User: The target is a pyridoxamine 5'-phosphate oxidase-related FMN-binding protein from Actinomycetes.

Target sequence: MKLDSAGLEILTREECLKLLASTPIGRIVFTDRALPAVQPVNFCLHEGLIVIRTTATSRLAMAARNTIVAFEGDHFDIETRTGWSVTAVGHARGVTDPEELERLSKLPLIPWAPGVREHYIVISPEQVSGRRLVR

Starting minibinder: SREELKEKMQSLFKQMLEAASKKDKETGRKFFESYRKNLDKYDPEEEAKIFKAAAEAIFRFLFR

Structure prediction before any mutation:
């Protein structure tokens, strides 16, 4: 087990992805018209990719196309004073291919109301790092 | 122009993220500092303070 200077466990890529997969809400970090934005989103891991379902008219759908973003997931239990935090950095793309859309539509993501045009964002976690607080 | 400044800031933030993907903190810090410096020009009101704090938190988290 490797620790950082603050005594937190340094996680491997495999551990990070497993932990990310265990939580349904993360935060995407991007720019919206040049300004920094952090937005909570429902997501899942699918074949090693971070998948987000949003609406076609959202600021996220407009801003997170063919660009590098960061994505963060965490969990903390304040009673046991344990938890973890994972950050991924990688390229985000909008999904336009009909066959890919069909596959992604089956994922266990929070559904949108009927009639809302859905949009999928896929993030490739090119760099992943994480820390775990153990007590 | 404002549009030129917007494009520059978007590029700087992307370059900071690219440096993070390569674990290159020195390069990341350079792009972050340039981004932060231009933020006052782009959003000169009280909100610039909020956006600077957000950008600082993002930088520290990416390079922790």
């Amino acid at each position: 087990m490797k620790l950082d200077s603050a005594g937190l466990e340094i996680l491997t890529r495999e551990e990070c992805l497993k932990l990310l997969a265990s939580t349904p809400i993360g935060r995407i970090v991007f720019t919206d018209r040049a300004l920094p934005a952090v937005q909570p989103v429902n997501f899942c891991l699918h074949e090693g990719l971070i998948v987000i379902r949003t609406t076609a008219t959202s600021r996220l759908a407009m801003a997170a196309r063919n660009t590098i973003v960061a994505f963060e997931g965490d969990h903390f239990d304040i009673e046991t004073r344990t938890g973890w935090s994972v950050t991924a950095v990688g390229h985000a793309r909008g999904v336009t291919d009909p066959e890919e859309l069909e596959r992604l539509s089956k994922l266990p993501l929070i559904p949108w109301a009927p009639g809302v045009r859905e949009h999928y964002i896929v993030i490739s976690p090119e760099q992943v790092s994480g820390r775990r607080l153990v007590r | 122009s404002r549009e030129e400044l917007k494009e520059k800031m978007q590029s700087l933030f992307k370059q900071m993220l690219e440096a993070a993907s390569k674990k290159d903190k020195e390069t990341g810090r350079k792009f972050f500092e340039s981004y932060r410096k231009n933020l006052d020009k782009y959003d000169p009101e009280e909100e610039a303070k909020i956006f600077k704090a957000a950008a600082e938190a993002i930088f520290r988290f990416l390079f922790r």

All structures and outcomes here are computed predictions, untested by experiment. What does L17M do to the binder?

Advisor: L17M weakens predicted binding. Leu17, on the binder's first helix, rests against Ile68 and Val69 in a target strand. With methionine the binder cannot be placed reliably, so its new contacts are unknown. A branched leucine may fit this hydrophobic surface better than a longer, more flexible chain. The starting design remains the template, the best design so far, on which the next candidate is built.

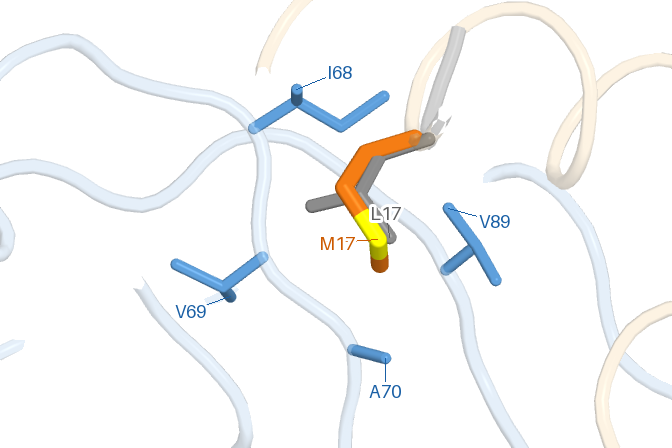
L17M laid onto the starting pose, with the old side chain gray, the new one orange, and target Ile68, Val69, Ala70 and Val89 blue. Only one of the repeated predictions is pictured each time, with dashes for its possible hydrogen bonds; the text counts only contacts that most of the models share.

User: How about F51A, on the third helix?

Advisor: The modelled interface improves. Binder Phe51 lies against target Leu35 and Pro36, while alanine reaches only Pro36. Elsewhere, binder Arg64 gains contact with target Arg131, including a hydrogen bond from its own backbone, and binder Ser21 loses target Gln127. Removing the ring may let the helix settle more favorably against the target. F51A is carried forward.

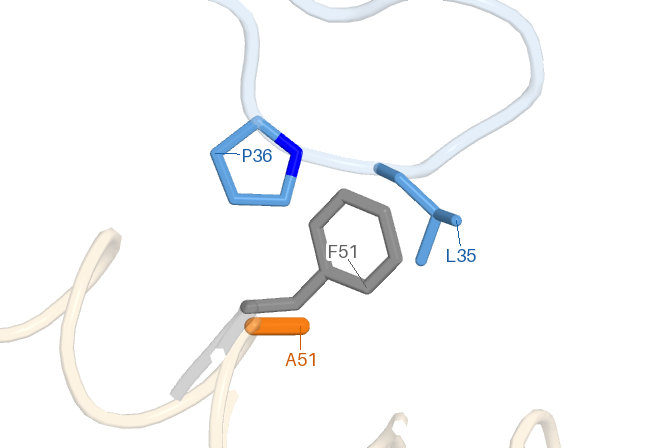
F51A beside target Leu35 and Pro36.

User: What happens with M9F?

Advisor: Predicted binding is much weaker. Met9, on the first helix, touches Ala34 in a target loop, and the phenylalanine candidate has no dependable bound arrangement. A rigid ring probably cannot adapt to the space that methionine bends into. The template keeps Met9.

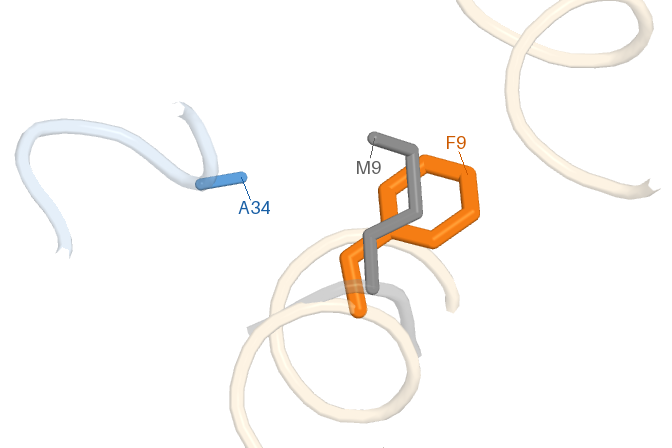
M9F next to target Ala34.

User: And S21V?

Advisor: The predicted effect is positive. At the end of the binder's first helix, Ser21 touches target Val89. Valine keeps that contact and also reaches target Gln127. Trading a small polar side chain for a branched hydrocarbon plausibly covers the hydrophobic Val89 better. Val21 joins the template.

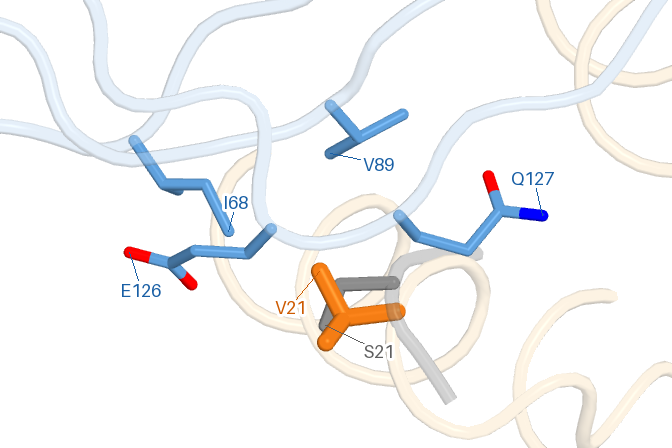
S21V among target Ile68, Val89, Glu126 and Gln127.

User: What does V21I do at the same position?

Advisor: Predicted binding is essentially unchanged. Isoleucine retains valine's contacts with target Val89 and Gln127 and adds Ile68 and Glu126. There seems to be room for the extra carbon, but touching more residues brings no clear benefit. Val21 stays.

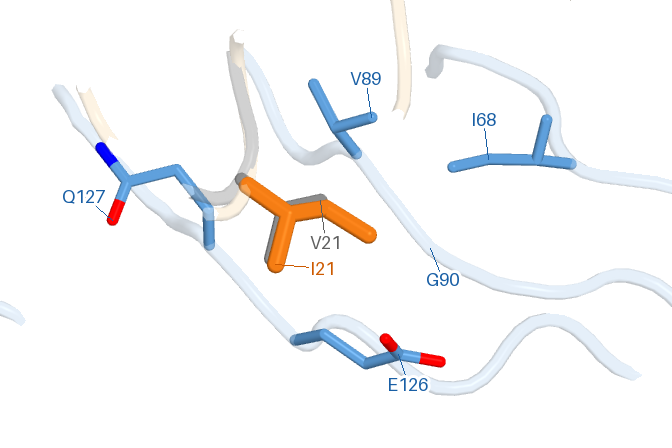
V21I with target Ile68, Val89, Glu126 and Gln127.

User: How does V21L compare with the template?

Advisor: The predicted effect is about neutral. Leucine keeps target Val89, picks up Ile68 and Glu126, and gives up Gln127. Since valine, isoleucine and leucine fare alike, hydrophobic character appears to matter more here than exact shape. The template stays as it is.

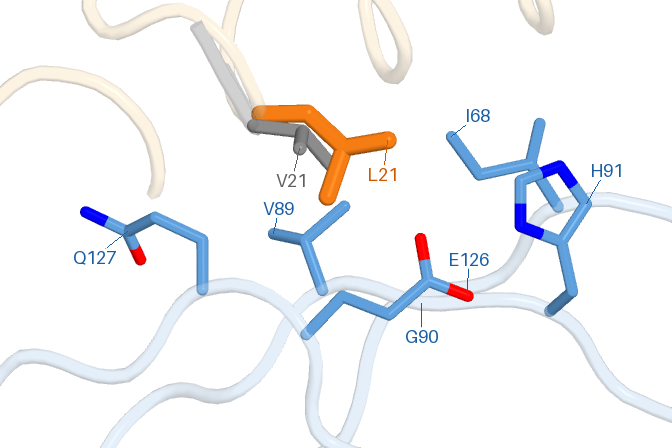
V21L near target Ile68, Val89, His91, Glu126 and Gln127.

User: What is the result for M9W?

Advisor: The modelled interface deteriorates sharply. Where binder Met9 meets target Ala34, tryptophan leaves no trustworthy placement from which to read contacts. Phenylalanine behaves the same way, suggesting that the space beside this loop does not accommodate bulky aromatic rings. The mutation is dropped.

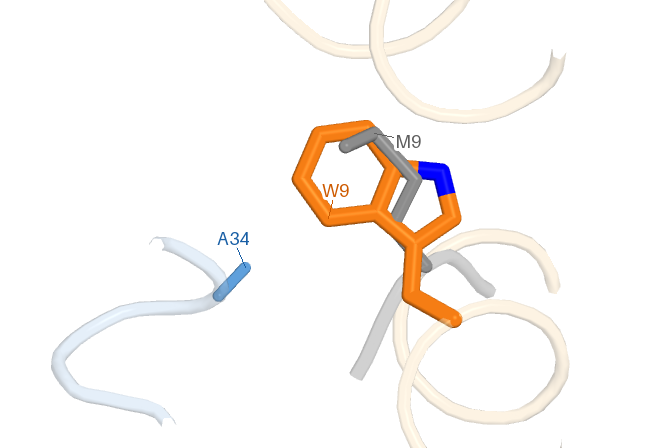
M9W beside target Ala34.

User: What about the pair K23R/A51L?

Advisor: Predicted binding is greatly reduced. In a binder loop, Lys23 touches target Gln127; arginine keeps this contact and adds a hydrogen bond to the backbone of target Val128. Binder Leu51 reaches target Leu35 as well as Pro36, which alanine already touches, but binder Ala54 loses Pro36. Bulk at position 51 may displace the third helix, although this candidate alone cannot separate the two mutations. Neither is kept.

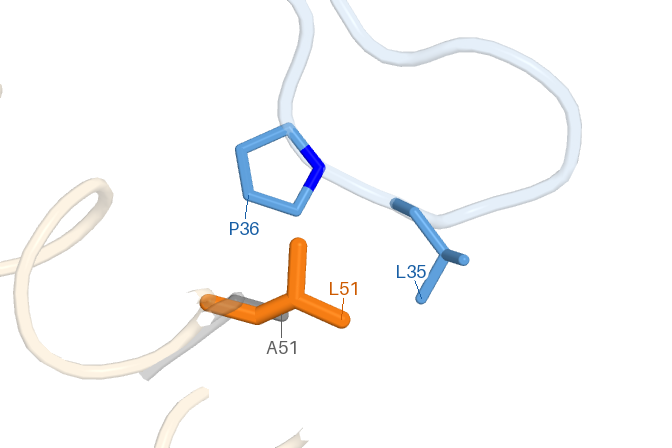
The A51L mutation with target Leu35 and Pro36.

User: How does V21I/A55L fare?

Advisor: The modelled interface is about as good as the template's. Binder Ile21 again adds target Ile68 and Glu126. On the third helix, Ala55 only grazes target Pro36, and leucine there finds no consistent partner. Binder Phe13 gains target Phe30, while binder Ala54 loses Pro36. As V21I alone is neutral, A55L appears tolerated, and losing the Ala54 contact is not always costly. The template takes neither mutation.

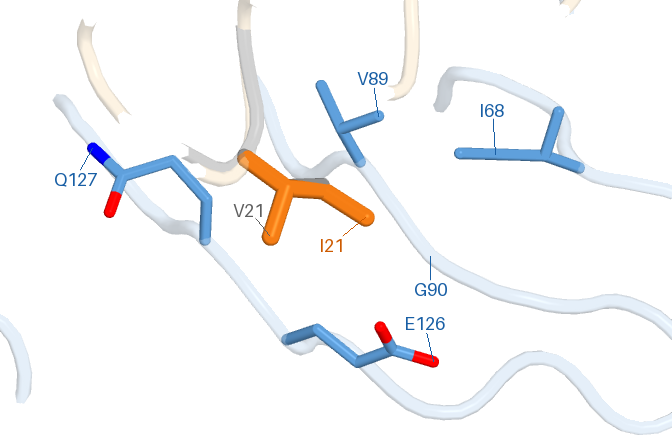
The V21I mutation amid target Ile68, Val89, Glu126 and Gln127.

User: What do the predictions say about Y35L/L39F, on the second helix?

Advisor: The predicted effect is strongly negative. Binder Tyr35 hydrogen-bonds to the backbone of target Ala34, and binder Leu39 lightly brushes target Leu35. With both replaced, the binder's position is uncertain. Leucine lacks tyrosine's hydroxyl, and phenylalanine may crowd its surroundings, so either or both could be responsible. Tyr35 and Leu39 remain.

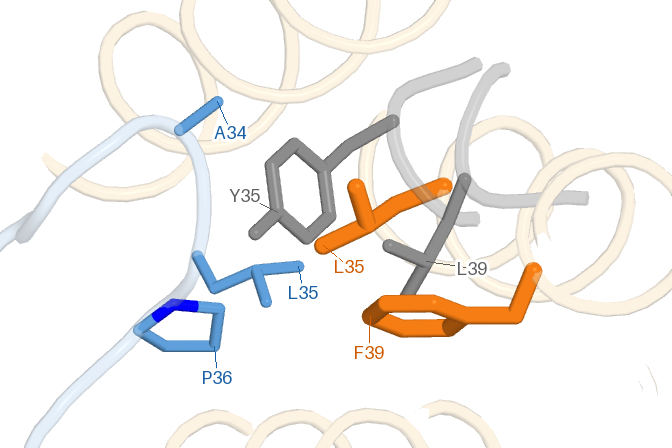
Y35L/L39F alongside target Ala34, Leu35 and Pro36.

User: And A51L by itself?

Advisor: Predicted binding is far weaker. As in the paired candidate, leucine touches target Leu35 in addition to Pro36, while binder Ala54 comes away from Pro36. A51L is therefore enough to cause a large loss without K23R. Alanine outperforms both leucine and phenylalanine here, which suggests that a small side chain lets the helix sit close to Pro36. Ala51 is retained.

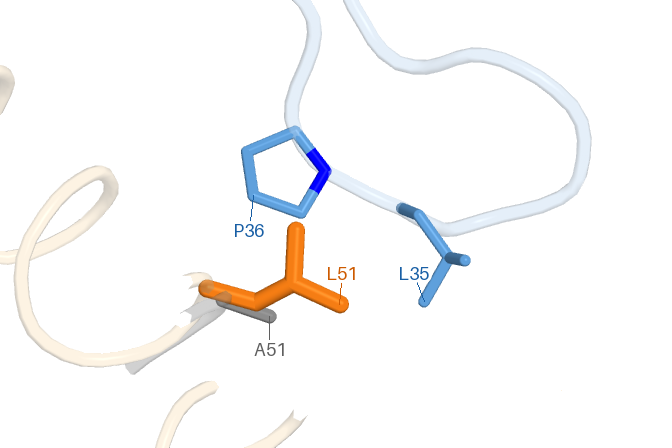
A51L against target Leu35 and Pro36.

User: What comes of Q10D/F61L?

Advisor: Predicted binding is improved. On the first helix, Gln10 touches target Ala34 and hydrogen-bonds to its backbone. Aspartate keeps a bond to that backbone and adds one to target Thr31; its short carboxylate may be well placed to accept both. On the third helix, Leu61 meets the same target residues as Phe61, Glu72 and Thr87. Binder Lys14 also gains a hydrogen bond to target Thr67, and binder Lys6 loses target Arg33. The new bonds offer a plausible explanation, but neither mutation is tested alone. Both enter the template.

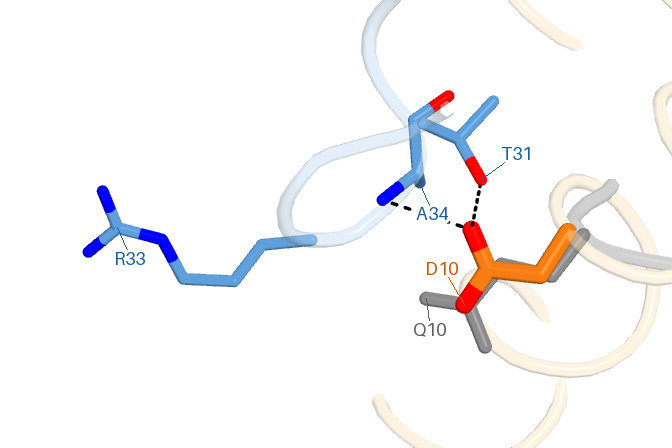
Q10D with target Thr31, Arg33 and Ala34.

User: What is the effect of A54E?

Advisor: Predicted binding stays much the same. Glutamate, on the third helix, leans on target Pro36 just as alanine does, and binder Arg64 gains a hydrogen bond to the backbone of target Ser129. The glutamate's hydrocarbon stem may supply the contact while its charge stays in solvent. Ala54 remains in the template.

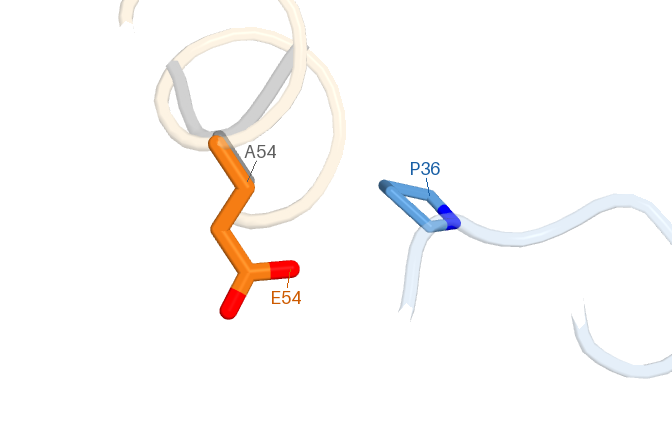
A54E next to target Pro36.

User: How about K6A?

Advisor: Predicted binding is stronger. Lys6, early in the first helix, lies against target Ala34, which alanine hardly reaches. No new contact appears, so the contacts do not explain the gain. Alanine favors helices, and removing a positive charge near target Arg33 could ease repulsion, but both ideas are conjecture. K6A is carried forward.

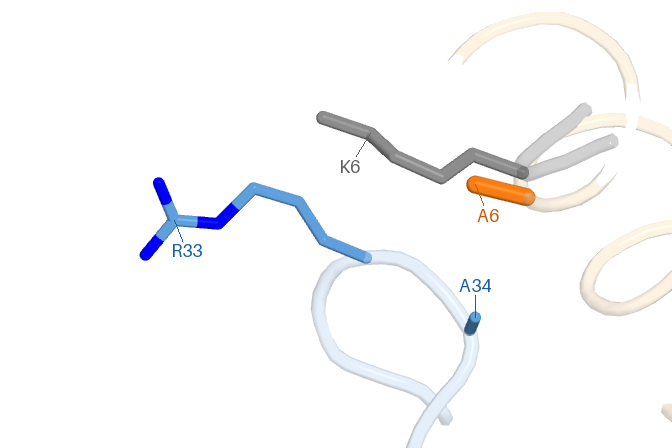
K6A near target Arg33 and Ala34.

User: What does L62I do?

Advisor: The predicted effect is close to neutral. Leu62, on the third helix, skims target Ala70, Thr87 and Val89, whereas isoleucine settles on Ala70. Binder Glu18 gains a hydrogen bond to target His91, and binder Ala20 meets target Val89. In exchange, binder Val21 and Lys23 lose target Gln127, and binder Leu61 loses Thr87. The gains and losses may cancel. Leu62 stays.

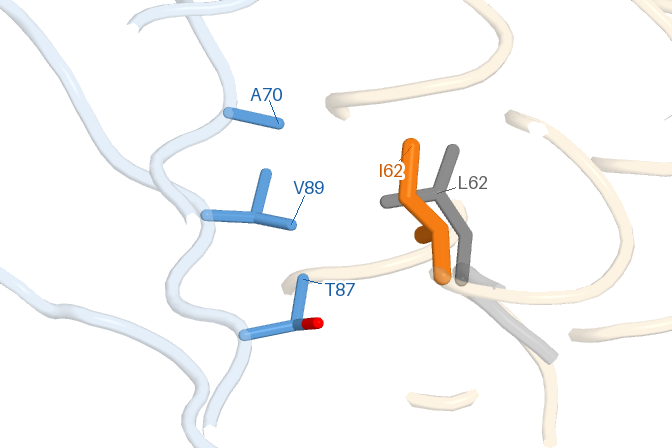
L62I among target Ala70, Thr87 and Val89.

User: And M9A?

Advisor: The modelled interface deteriorates. Like methionine, alanine touches target Ala34, and binder Tyr35 gains target Pro36. However, binder Tyr42 loses both its hydrogen bond to the backbone of target Arg33 and its contact with target Leu35, while binder Leu61 loses target Glu72. Methionine may fill enough space to support its neighbors while bending in ways that phenylalanine and tryptophan cannot. The template keeps Met9.

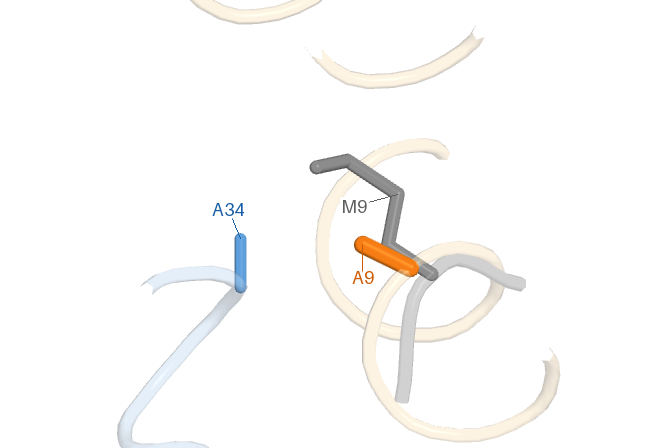
M9A beside target Ala34.

User: Which candidate is best overall?

Advisor: It is the one carrying K6A/Q10D/S21V/F51A/F61L. Its predicted binding is far stronger than the starting design's, and its interface is modelled with confidence.

Its sequence: SREELAEKMDSLFKQMLEAAVKKDKETGRKFFESYRKNLDKYDPEEEAKIAKAAAEAIFRLLFR

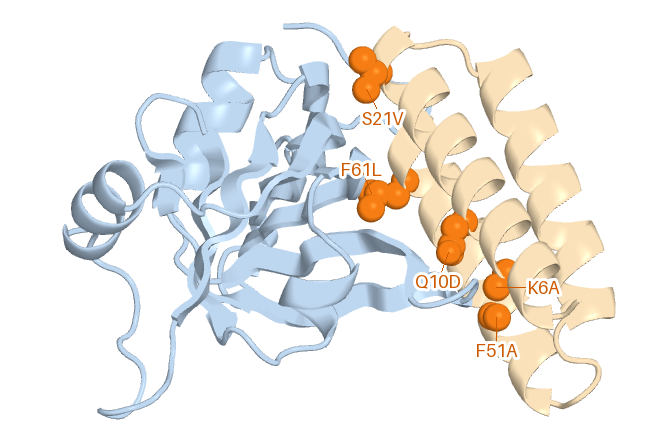
The whole final complex, with the target pale blue, the binder pale orange, and side chains that differ from the start as orange spheres.

User: What does this target want from a binder?

Advisor: The predictions favor hydrophobic side chains along the target's strands. Binder Phe13 covers target Phe30 and Thr31, binder Leu17 covers Ile68, Val69 and Val89, and binder Ile58 meets Val29. Leucine is preferred to methionine at position 17. At position 21, facing target Val89, valine does better than serine, and isoleucine or leucine serves about equally.

Around the target's Arg33 and Ala34 loop, the favored design offers hydrogen-bonding groups. Binder Tyr35, Tyr42 and Asp10 engage the loop backbone, and Asp10 also bonds to target Thr31. Asp10 is supported only as a pair with Leu61, which sits on target Glu72 and Thr87. Beside the loop, the predictions favor a flexible methionine at binder position 9 and alanine over lysine at position 6. Opposite target Pro36, they favor a small alanine at position 51.

They argue against aromatic rings or alanine at position 9, bulky side chains at position 51, and the combination Y35L/L39F. Extra contacts alone are a poor guide: larger side chains touch more of the target at positions 21 and 51 than valine and alanine do, without improving predicted binding.